# Minibinder replacements against a bacterial tRNA-specific adenosine deaminase

The target is a tRNA-specific adenosine deaminase from a Gammaproteobacteria bacterium.

Target sequence: MKDDLYFMQEALLQAEIAQDQGEIPVGAVLTFNNEIVSRAHNTSIRSGDPSAHAEVNVIRDAAKKLNNYRLKGTSLYVTLEPCIMCCGLLIHSRIENLIFSAKDPKSGAVESKLRLLDSDFINHKVKYCQGPLVHETSEILSNFFRKKRL

Starting binder, the first template: GMTAEEYLEQYDMDDLVMMLMYYLQYKGKEPNEDNIKEFLMEEGVSEEEAEELAREALREVEEELA

Folding the sequences together gives this model.
Amino acid sequence: MKDDLYFMQEALLQAEIAQDQGEIPVGAVLTFNNEIVSRAHNTSIRSGDPSAHAEVNVIRDAAKKLNNYRLKGTSLYVTLEPCIMCCGLLIHSRIENLIFSAKDPKSGAVESKLRLLDSDFINHKVKYCQGPLVHETSEILSNFFRKKRL
Amino acid sequence: GMTAEEYLEQYDMDDLVMMLMYYLQYKGKEPNEDNIKEFLMEEGVSEEEAEELAREALREVEEELA
Repeated sequence: MKDDLYFMQEALLQAEIAQDQGEIPVGAVLTFNNEIVSRAHNTSIRSGDPSAHAEVNVIRDAAKKLNNYRLKGTSLYVTLEPCIMCCGLLIHSRIENLIFSAKDPKSGAVESKLRLLDSDFINHKVKYCQGPLVHETSEILSNFFRKKRL
Repeated sequence: GMTAEEYLEQYDMDDLVMMLMYYLQYKGKEPNEDNIKEFLMEEGVSEEEAEELAREALREVEEELA
């Protein structure tokens, strides 16, 4: 049976693809019925699109594949804690579960800077937890900033 | 050992702060002067220069965490 470790490993592979392309190394997979529907990574730098986060890319692709902008019953695995923008997208898309790995102390809106998904006014509650591979997902991000001057 | 100025020619303060925030996370270490100084010395910064740079970097990290 595929588990949180398996799906986060798949998200990490997407982060590695982003790294190889000179992008911020964040990756995501979206699952439904224990199967991967979509895989994506950050493309903001090369596309010149500040919204082209891994979460945005994976959700757009999944919505096309499922022919539905409501992604009820799905689980999102992402290597880095979502920001304010992406938390809003998770709510609008009706994602059921969020599993994130590394915390984002600068921009994380799930538990680092805010607890946006816990807000009383929102009409859809995303369940969330920190998933596995925190060491690996944090390390790849640290190395990205370390290598910018090489 | 390398001076703080030489190090910051490779990695400006913003990059150093981002690098440190994720480094401390994957090492499971607290953001304090000793841990940041250790990182900088491992990078090749001289001990005296690392001590001074760690104080400055800690202020920036704490600002991001506030």

All structures and binding outcomes here are predicted, not measured.

## 1. M18Q, M21L and A66Q

Do M18Q, M21L and A66Q together leave the binder better or worse than the template?

Worse, by prediction. In the binder's second helix, Met18 rests against target Lys106 and Phe145, and Met21 against target Pro105. The binder's terminal Ala66 hydrogen-bonds through its backbone to target Lys113. The mutant cannot be placed reliably, and no single replacement can be blamed.

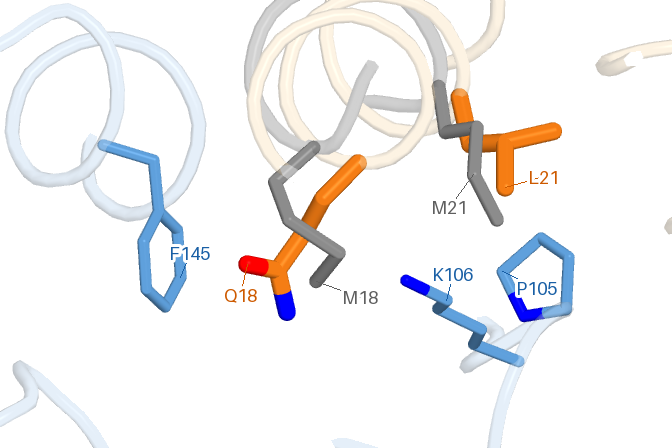
M18Q and M21L with target Pro105, Lys106 and Phe145, showing old side chains in gray, new ones in orange and target residues in blue. Each close-up shows one of several predicted models, with close polar atoms joined by dashes; the discussion ignores those that don't recur across predictions.

## 2. Y26E

Would dropping Y26E from the panel mean missing a better binder?

No, predicted binding declines. Binder Tyr26, in helix 2, lies along a target helix at His135, Ser138, Glu139 and Ser142. The mutant's position is uncertain, but a glutamate here would plausibly be repelled by target Glu139.

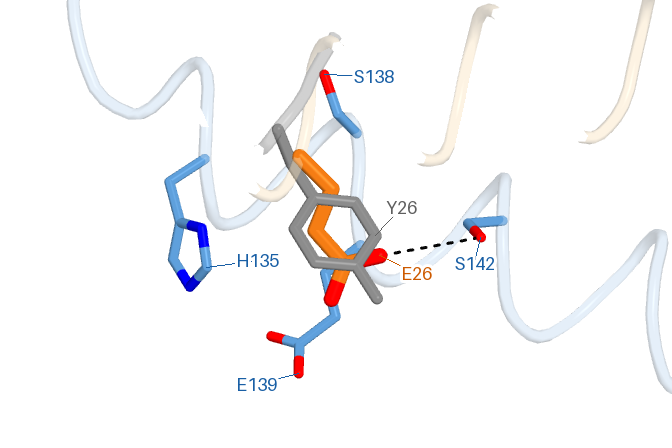
Y26E with target His135, Ser138, Glu139 and Ser142.

## 3. M21V, Y22N and Y26N

If we introduce M21V, Y22N and Y26N, should we expect improvement?

No, expect a decline. Binder Tyr22 sits among target Leu80, Pro105, Leu141, Ser142 and Phe145, a largely hydrophobic patch that a short, polar asparagine would probably fill poorly. However, the binder's Met21 and Tyr26 change too, and the model finds no dependable arrangement, so the cause stays open.

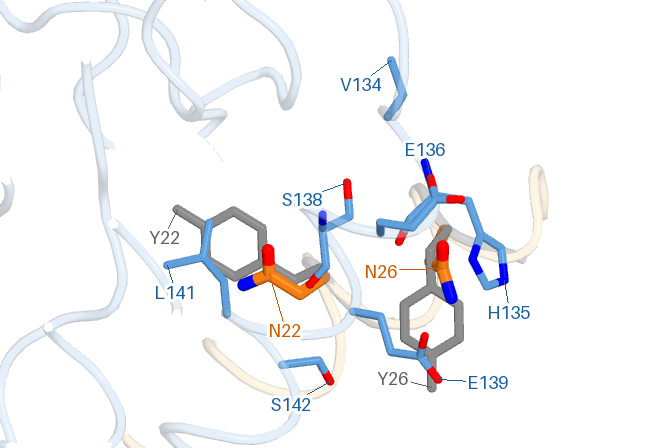
Y22N and Y26N, laid onto the earlier design's pose, with target residues including His135, Ser138, Glu139, Leu141 and Ser142.

## 4. Y26N

What is the verdict on Y26N alone?

Unfavorable, with weaker predicted binding. The binder's tyrosine contacts along the target helix give way to an uncertain placement. Asparagine is neutral, so charge repulsion cannot explain both this result and Y26E. A polar group may be costly here if it gives up water without finding hydrogen-bond partners.

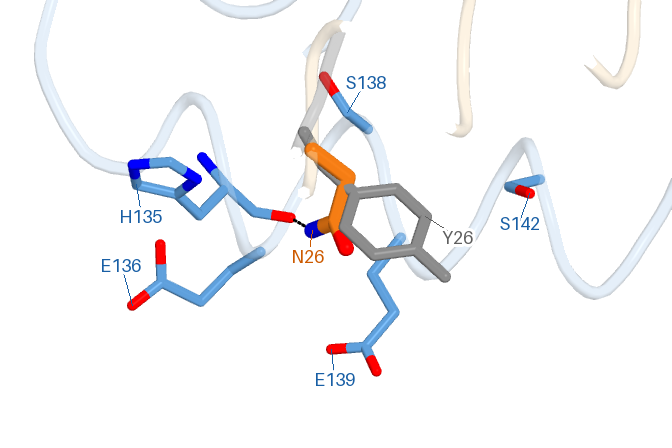
Y26N with target His135, Glu136, Ser138, Glu139 and Ser142.

## 5. E64V

How would you characterize the outcome of E64V?

Predicted binding improves, and this mutant becomes the template. In the binder's fourth helix, Val64 touches target Lys106 and makes a backbone hydrogen bond to target Lys113, just as Glu64 does. These shared contacts do not explain the gain, though valine may suit the hydrocarbon part of the lysine side chain.

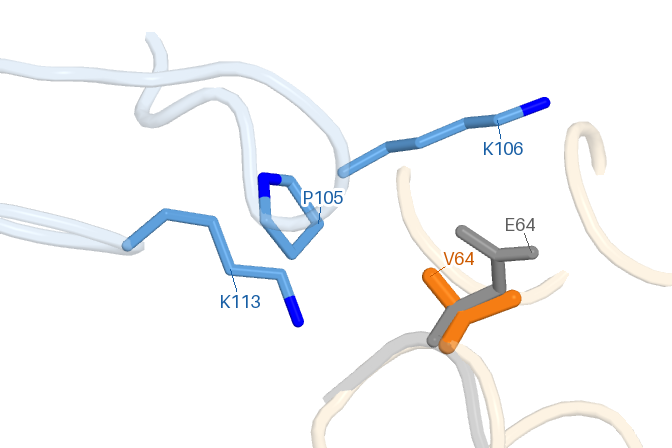
E64V with target Pro105, Lys106 and Lys113.

## 6. Q25E

Does Q25E leave the binder better or worse than the template?

Far worse, by prediction, with no trustworthy placement. Binder Gln25, in helix 2, fits against target Ala102, Lys103, Val134 and Ser138, hydrogen-bonding to Ser138 and the Lys103 backbone. Glutamate has nearly the same shape, but it cannot donate a side-chain hydrogen bond and brings a charge into close quarters. Either change could be responsible.

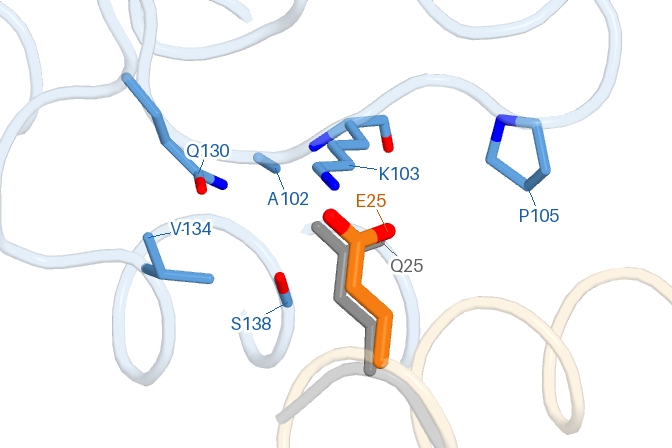
Q25E, laid onto the earlier design's pose, with target residues including Ala102, Lys103, Val134 and Ser138.

## 7. D12M, Q25Y and A66G

Would leaving out the mutant with D12M, Q25Y and A66G mean missing a better binder?

No, predicted binding falls sharply, and the complex is poorly defined. Methionine cannot keep the salt bridge from the binder's loop residue Asp12 to target Arg149. Tyrosine may crowd the site of binder Gln25, and glycine makes the binder's end more flexible near target Lys113. Their effects cannot be separated.

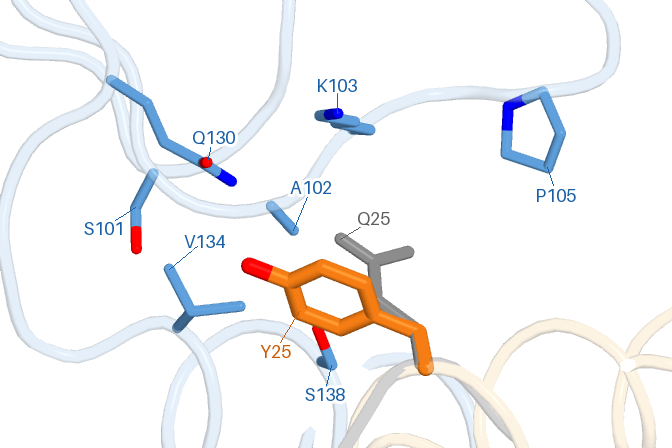
Q25Y, laid onto the earlier design's pose, with target residues including Ala102, Lys103, Val134 and Ser138.

## 8. Q25N

Should we expect Q25N to improve the binder?

No, expect a steep decline. Asparagine keeps the amide of binder Gln25 but is one methylene shorter, and the mutant has no reliable position. The amide may no longer reach the target's Lys103 backbone. Together with Q25E, this suggests that length and chemistry both matter.

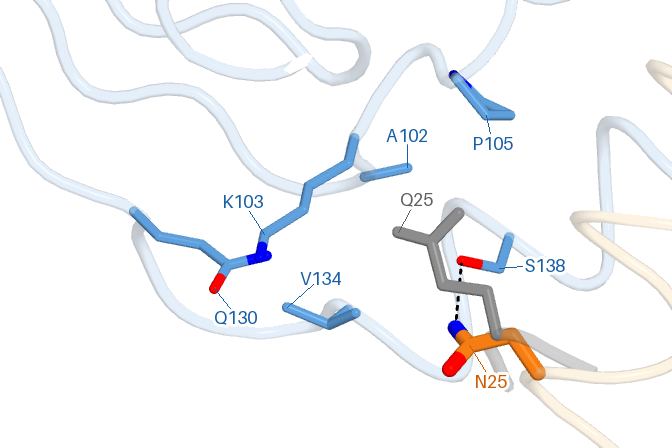
Q25N with target residues including Ala102, Lys103, Val134 and Ser138.

## 9. M18Q

What is the verdict on M18Q by itself?

Unfavorable: modelled binding weakens. In the template, binder Met18 leans on target Phe145, whereas the mutant's placement is unresolved. A polar amide is probably a poorer partner for that ring than methionine's greasy side chain. This replacement could therefore account for some or all of mutant 1's decline.

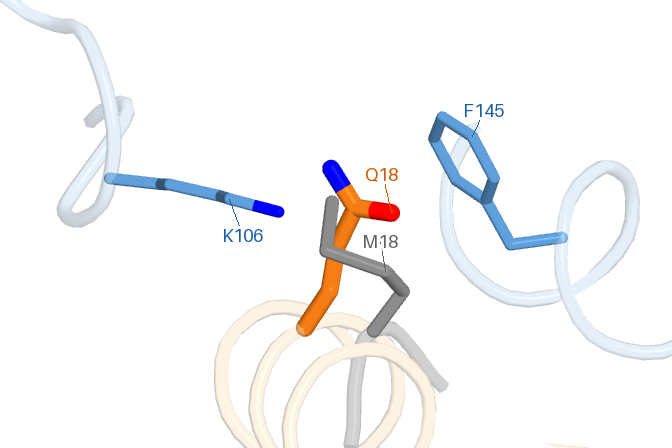
M18Q with target Lys106 and Phe145.

## 10. Y26A

How would you describe the outcome of Y26A?

Predicted binding improves greatly, making this the new template. Binder Ala26 gives up tyrosine's contact with target Ser142, keeps those with His135, Ser138 and Glu139, and adds a backbone hydrogen bond to His135.

Elsewhere, binder Gln10 gains a backbone-to-backbone hydrogen bond with target Leu150, binder Tyr11 hydrogen-bonds to target Arg149, and binder Asp15 meets target Phe145. Binder Gln25 loses its hydrogen bond to target Ser138. A small, helix-favoring methyl group may let the surfaces settle together without the polar burden of glutamate or asparagine.

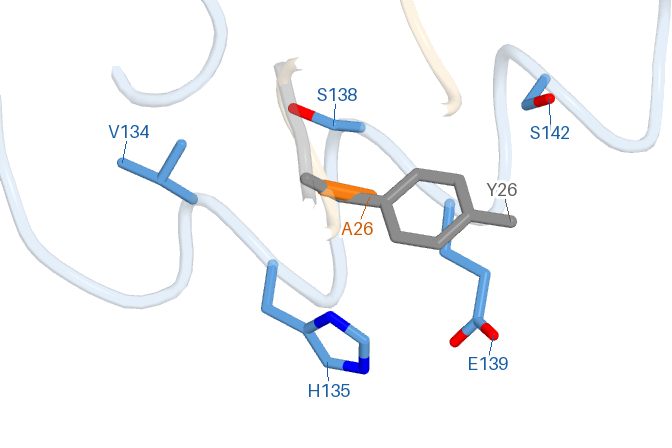
Y26A with target Val134, His135, Ser138, Glu139 and Ser142.

## 11. M19I

Is the binder better or worse than the template with M19I?

Much worse, by prediction. Like Met19, Ile19 in the binder's second helix touches target Phe145 and Arg146 and hydrogen-bonds through its backbone to target Ser142.

The differences lie nearby, where the three contacts just gained by binder Gln10, Tyr11 and Asp15 disappear. New ones, including a salt bridge from binder Asp15 to target Arg149, apparently do not compensate. Isoleucine branches close to the backbone and may disturb a fit that flexible methionine allows.

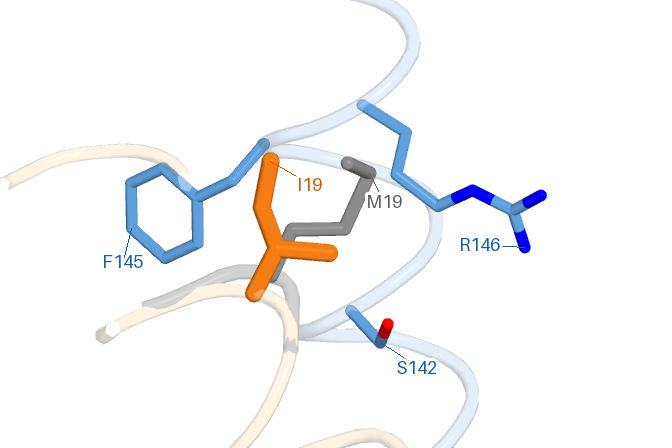
M19I with target Ser142, Phe145 and Arg146.

## 12. Y11V

Would we miss a better binder by setting Y11V aside?

No, computed binding drops substantially. Tyr11, in the loop after the binder's first helix, lies against target Arg146 and Arg149 and hydrogen-bonds to the latter. Valine retains only the packing against Arg149, and binder Asp15 also loses touch with target Phe145. Tyrosine's reach and hydrogen-bonding ability seem well matched to this pair of arginines.

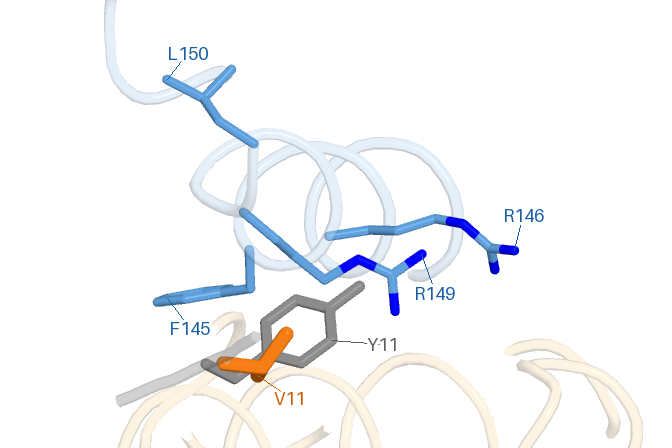
Y11V with target Phe145, Arg146, Arg149 and Leu150.

## 13. E9R, M21L and A66Q

If we introduce E9R, M21L and A66Q, should the binder improve?

Yes, improvement is expected, and all three pass into the template. In the binder's first helix, Arg9 only grazes target Leu150, as Glu9 does. Binder Leu21 keeps the contact with target Pro105, and binder Gln66 keeps the backbone hydrogen bond to target Lys113. Binder Val64 loses a contact with Pro105.

Nothing here explains the gain or singles out one replacement. M21L and A66Q also appear in mutant 1, a reminder that a losing combination can contain tolerable replacements.

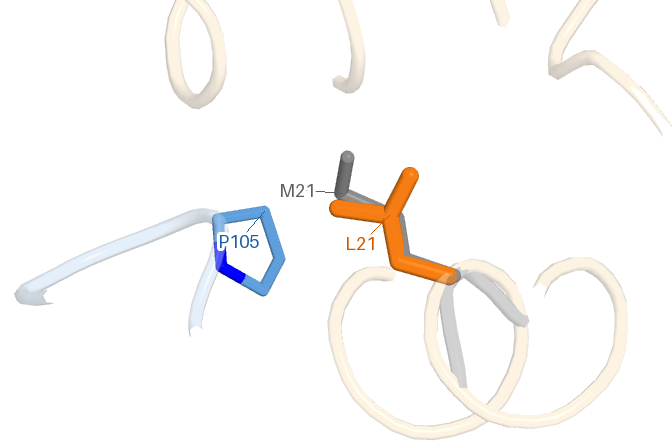
M21L with target Pro105.

## 14. M18N, Q25R and Q66E

What is the verdict on M18N, Q25R and Q66E together?

Strongly unfavorable for predicted binding, with no clear placement. Binder Met18 in this template touches target Pro105, Lys106 and Phe145, where asparagine offers little hydrophobic surface. Arginine puts a long, charged side chain in the site of binder Gln25. Both are plausible causes, given the single replacements at these positions, but neither can be separated from the change at binder Gln66, beside target Lys113.

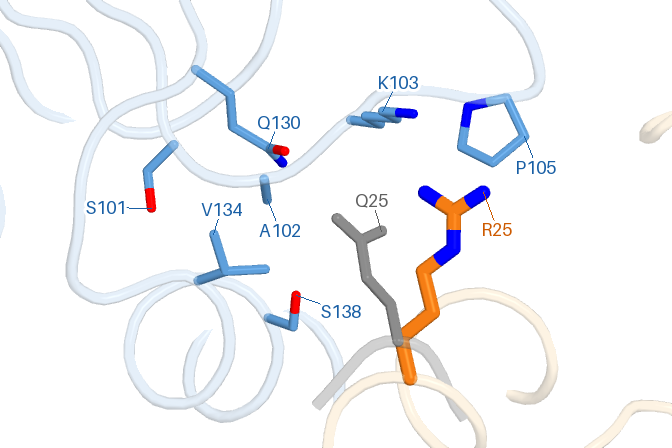
Q25R with target residues including Ala102, Lys103, Val134 and Ser138.

## 15. E43K

How would you characterize the effect of E43K?

Predicted binding is severely impaired. Glu43, in the binder's third helix, forms a salt bridge with target Arg146. Lysine instead sets a positive charge beside that arginine, and exchanging attraction for repulsion is the likely cause. Binder Gln10 also loses its hydrogen bond to target Arg149, while binder Tyr11 gains one to the Arg146 backbone.

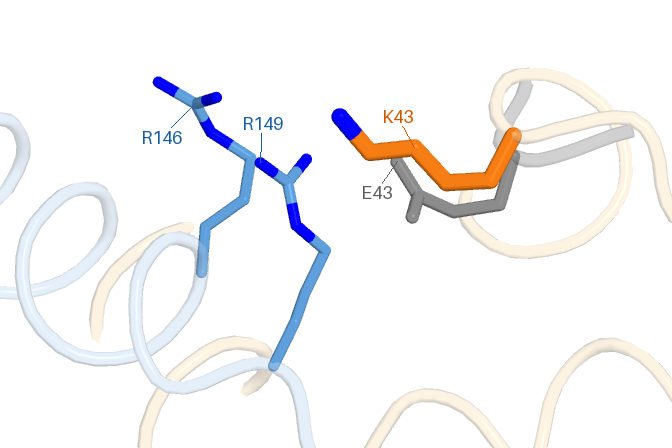
E43K with target Arg146 and Arg149.

## 16. Q10I

Does Q10I make the binder better or worse than the template?

Far worse, in the model. Gln10, in the binder's first helix, hydrogen-bonds to target Arg149 and pairs backbone to backbone with target Leu150. Isoleucine loses both bonds and merely brushes Arg149.

Binder Tyr11 loses its own hydrogen bond to Arg149, and binder Asp15 no longer rests against target Phe145 and Lys148. Although binder Asp12 and Asp15 gain salt bridges to Arg149, the arrangement around glutamine appears to hold the target's tail better.

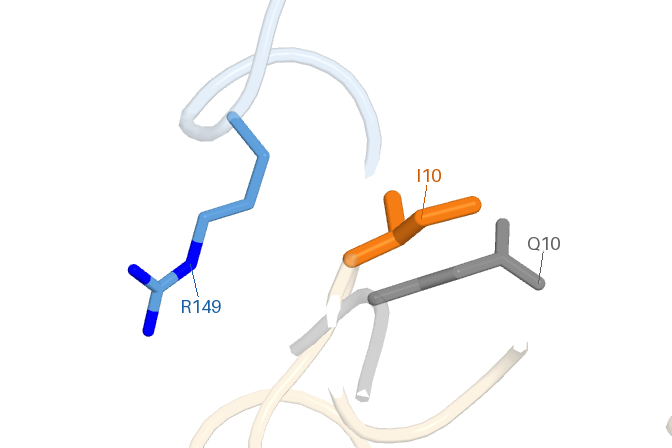
Q10I with target Arg149.

## 17. Q25H

Would omitting Q25H mean missing a better binder?

No, predicted binding declines steeply. Binder Gln25 fits closely against target Ala102, Lys103, Val134 and Ser138, whereas histidine only skims Lys103, Pro105, His135 and Ser138. The hydrogen bond to the Lys103 backbone is gone. Binder Tyr22 also trades its hydrogen bond to target Asp104 for contact with Ser138. A rigid ring probably cannot reproduce glutamine's reach and geometry.

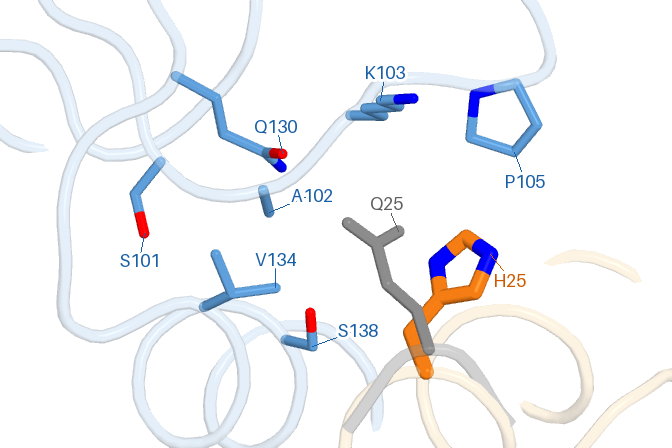
Q25H with target residues including Ala102, Lys103, Pro105, Val134 and Ser138.

## What the predictions favor for this target

The best design is mutant 13, carrying E9R, M21L, Y26A, E64V and A66Q. It has a confidently modelled interface and is predicted to bind far better than the starting binder.

Final sequence: GMTAEEYLRQYDMDDLVMMLLYYLQAKGKEPNEDNIKEFLMEEGVSEEEAEELAREALREVEEVLQ

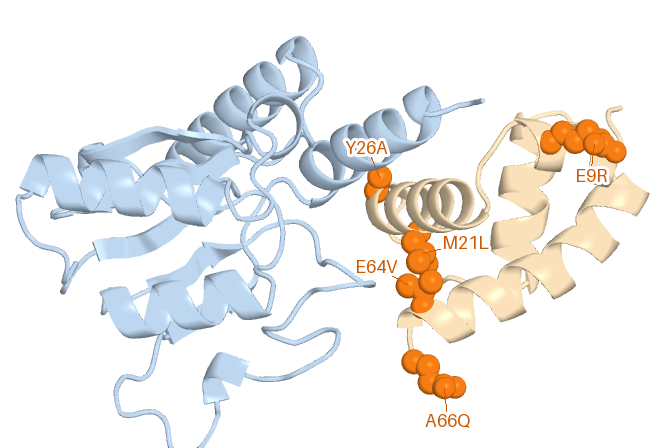
The whole final complex, with the target in pale blue, the binder in pale orange and side chains that differ from the start as orange spheres.

The binder's second helix carries the center of the interface. The predictions favor methionine at binder positions 18 and 19, against target Phe145, over a polar amide at 18 or isoleucine at 19. Binder Leu21 covers target Pro105, and binder Tyr22 fills the neighboring hydrophobic patch, although neither position is tested alone.

Binder position 25 favors glutamine, which reaches the target's Lys103 backbone, and every mutant that replaces it fares far worse. Binder position 26 favors small, nonpolar alanine over tyrosine, with glutamate and asparagine poorer still.

Around the target's basic C-terminal end, the predictions favor hydrogen bonding from binder Gln10 and Tyr11 to target Arg149, and an acidic binder residue 43 opposite target Arg146. Binder Asp15 adds a salt bridge to target Lys148. At the binder's own C-terminal end, valine is preferred to glutamate at position 64, and the backbone there meets target Lys113.

The predictions argue against branched aliphatic side chains at binder positions 10, 11 and 19, polar amides at 18 and 26, any tested departure from Gln25, and a positive charge facing target Arg146.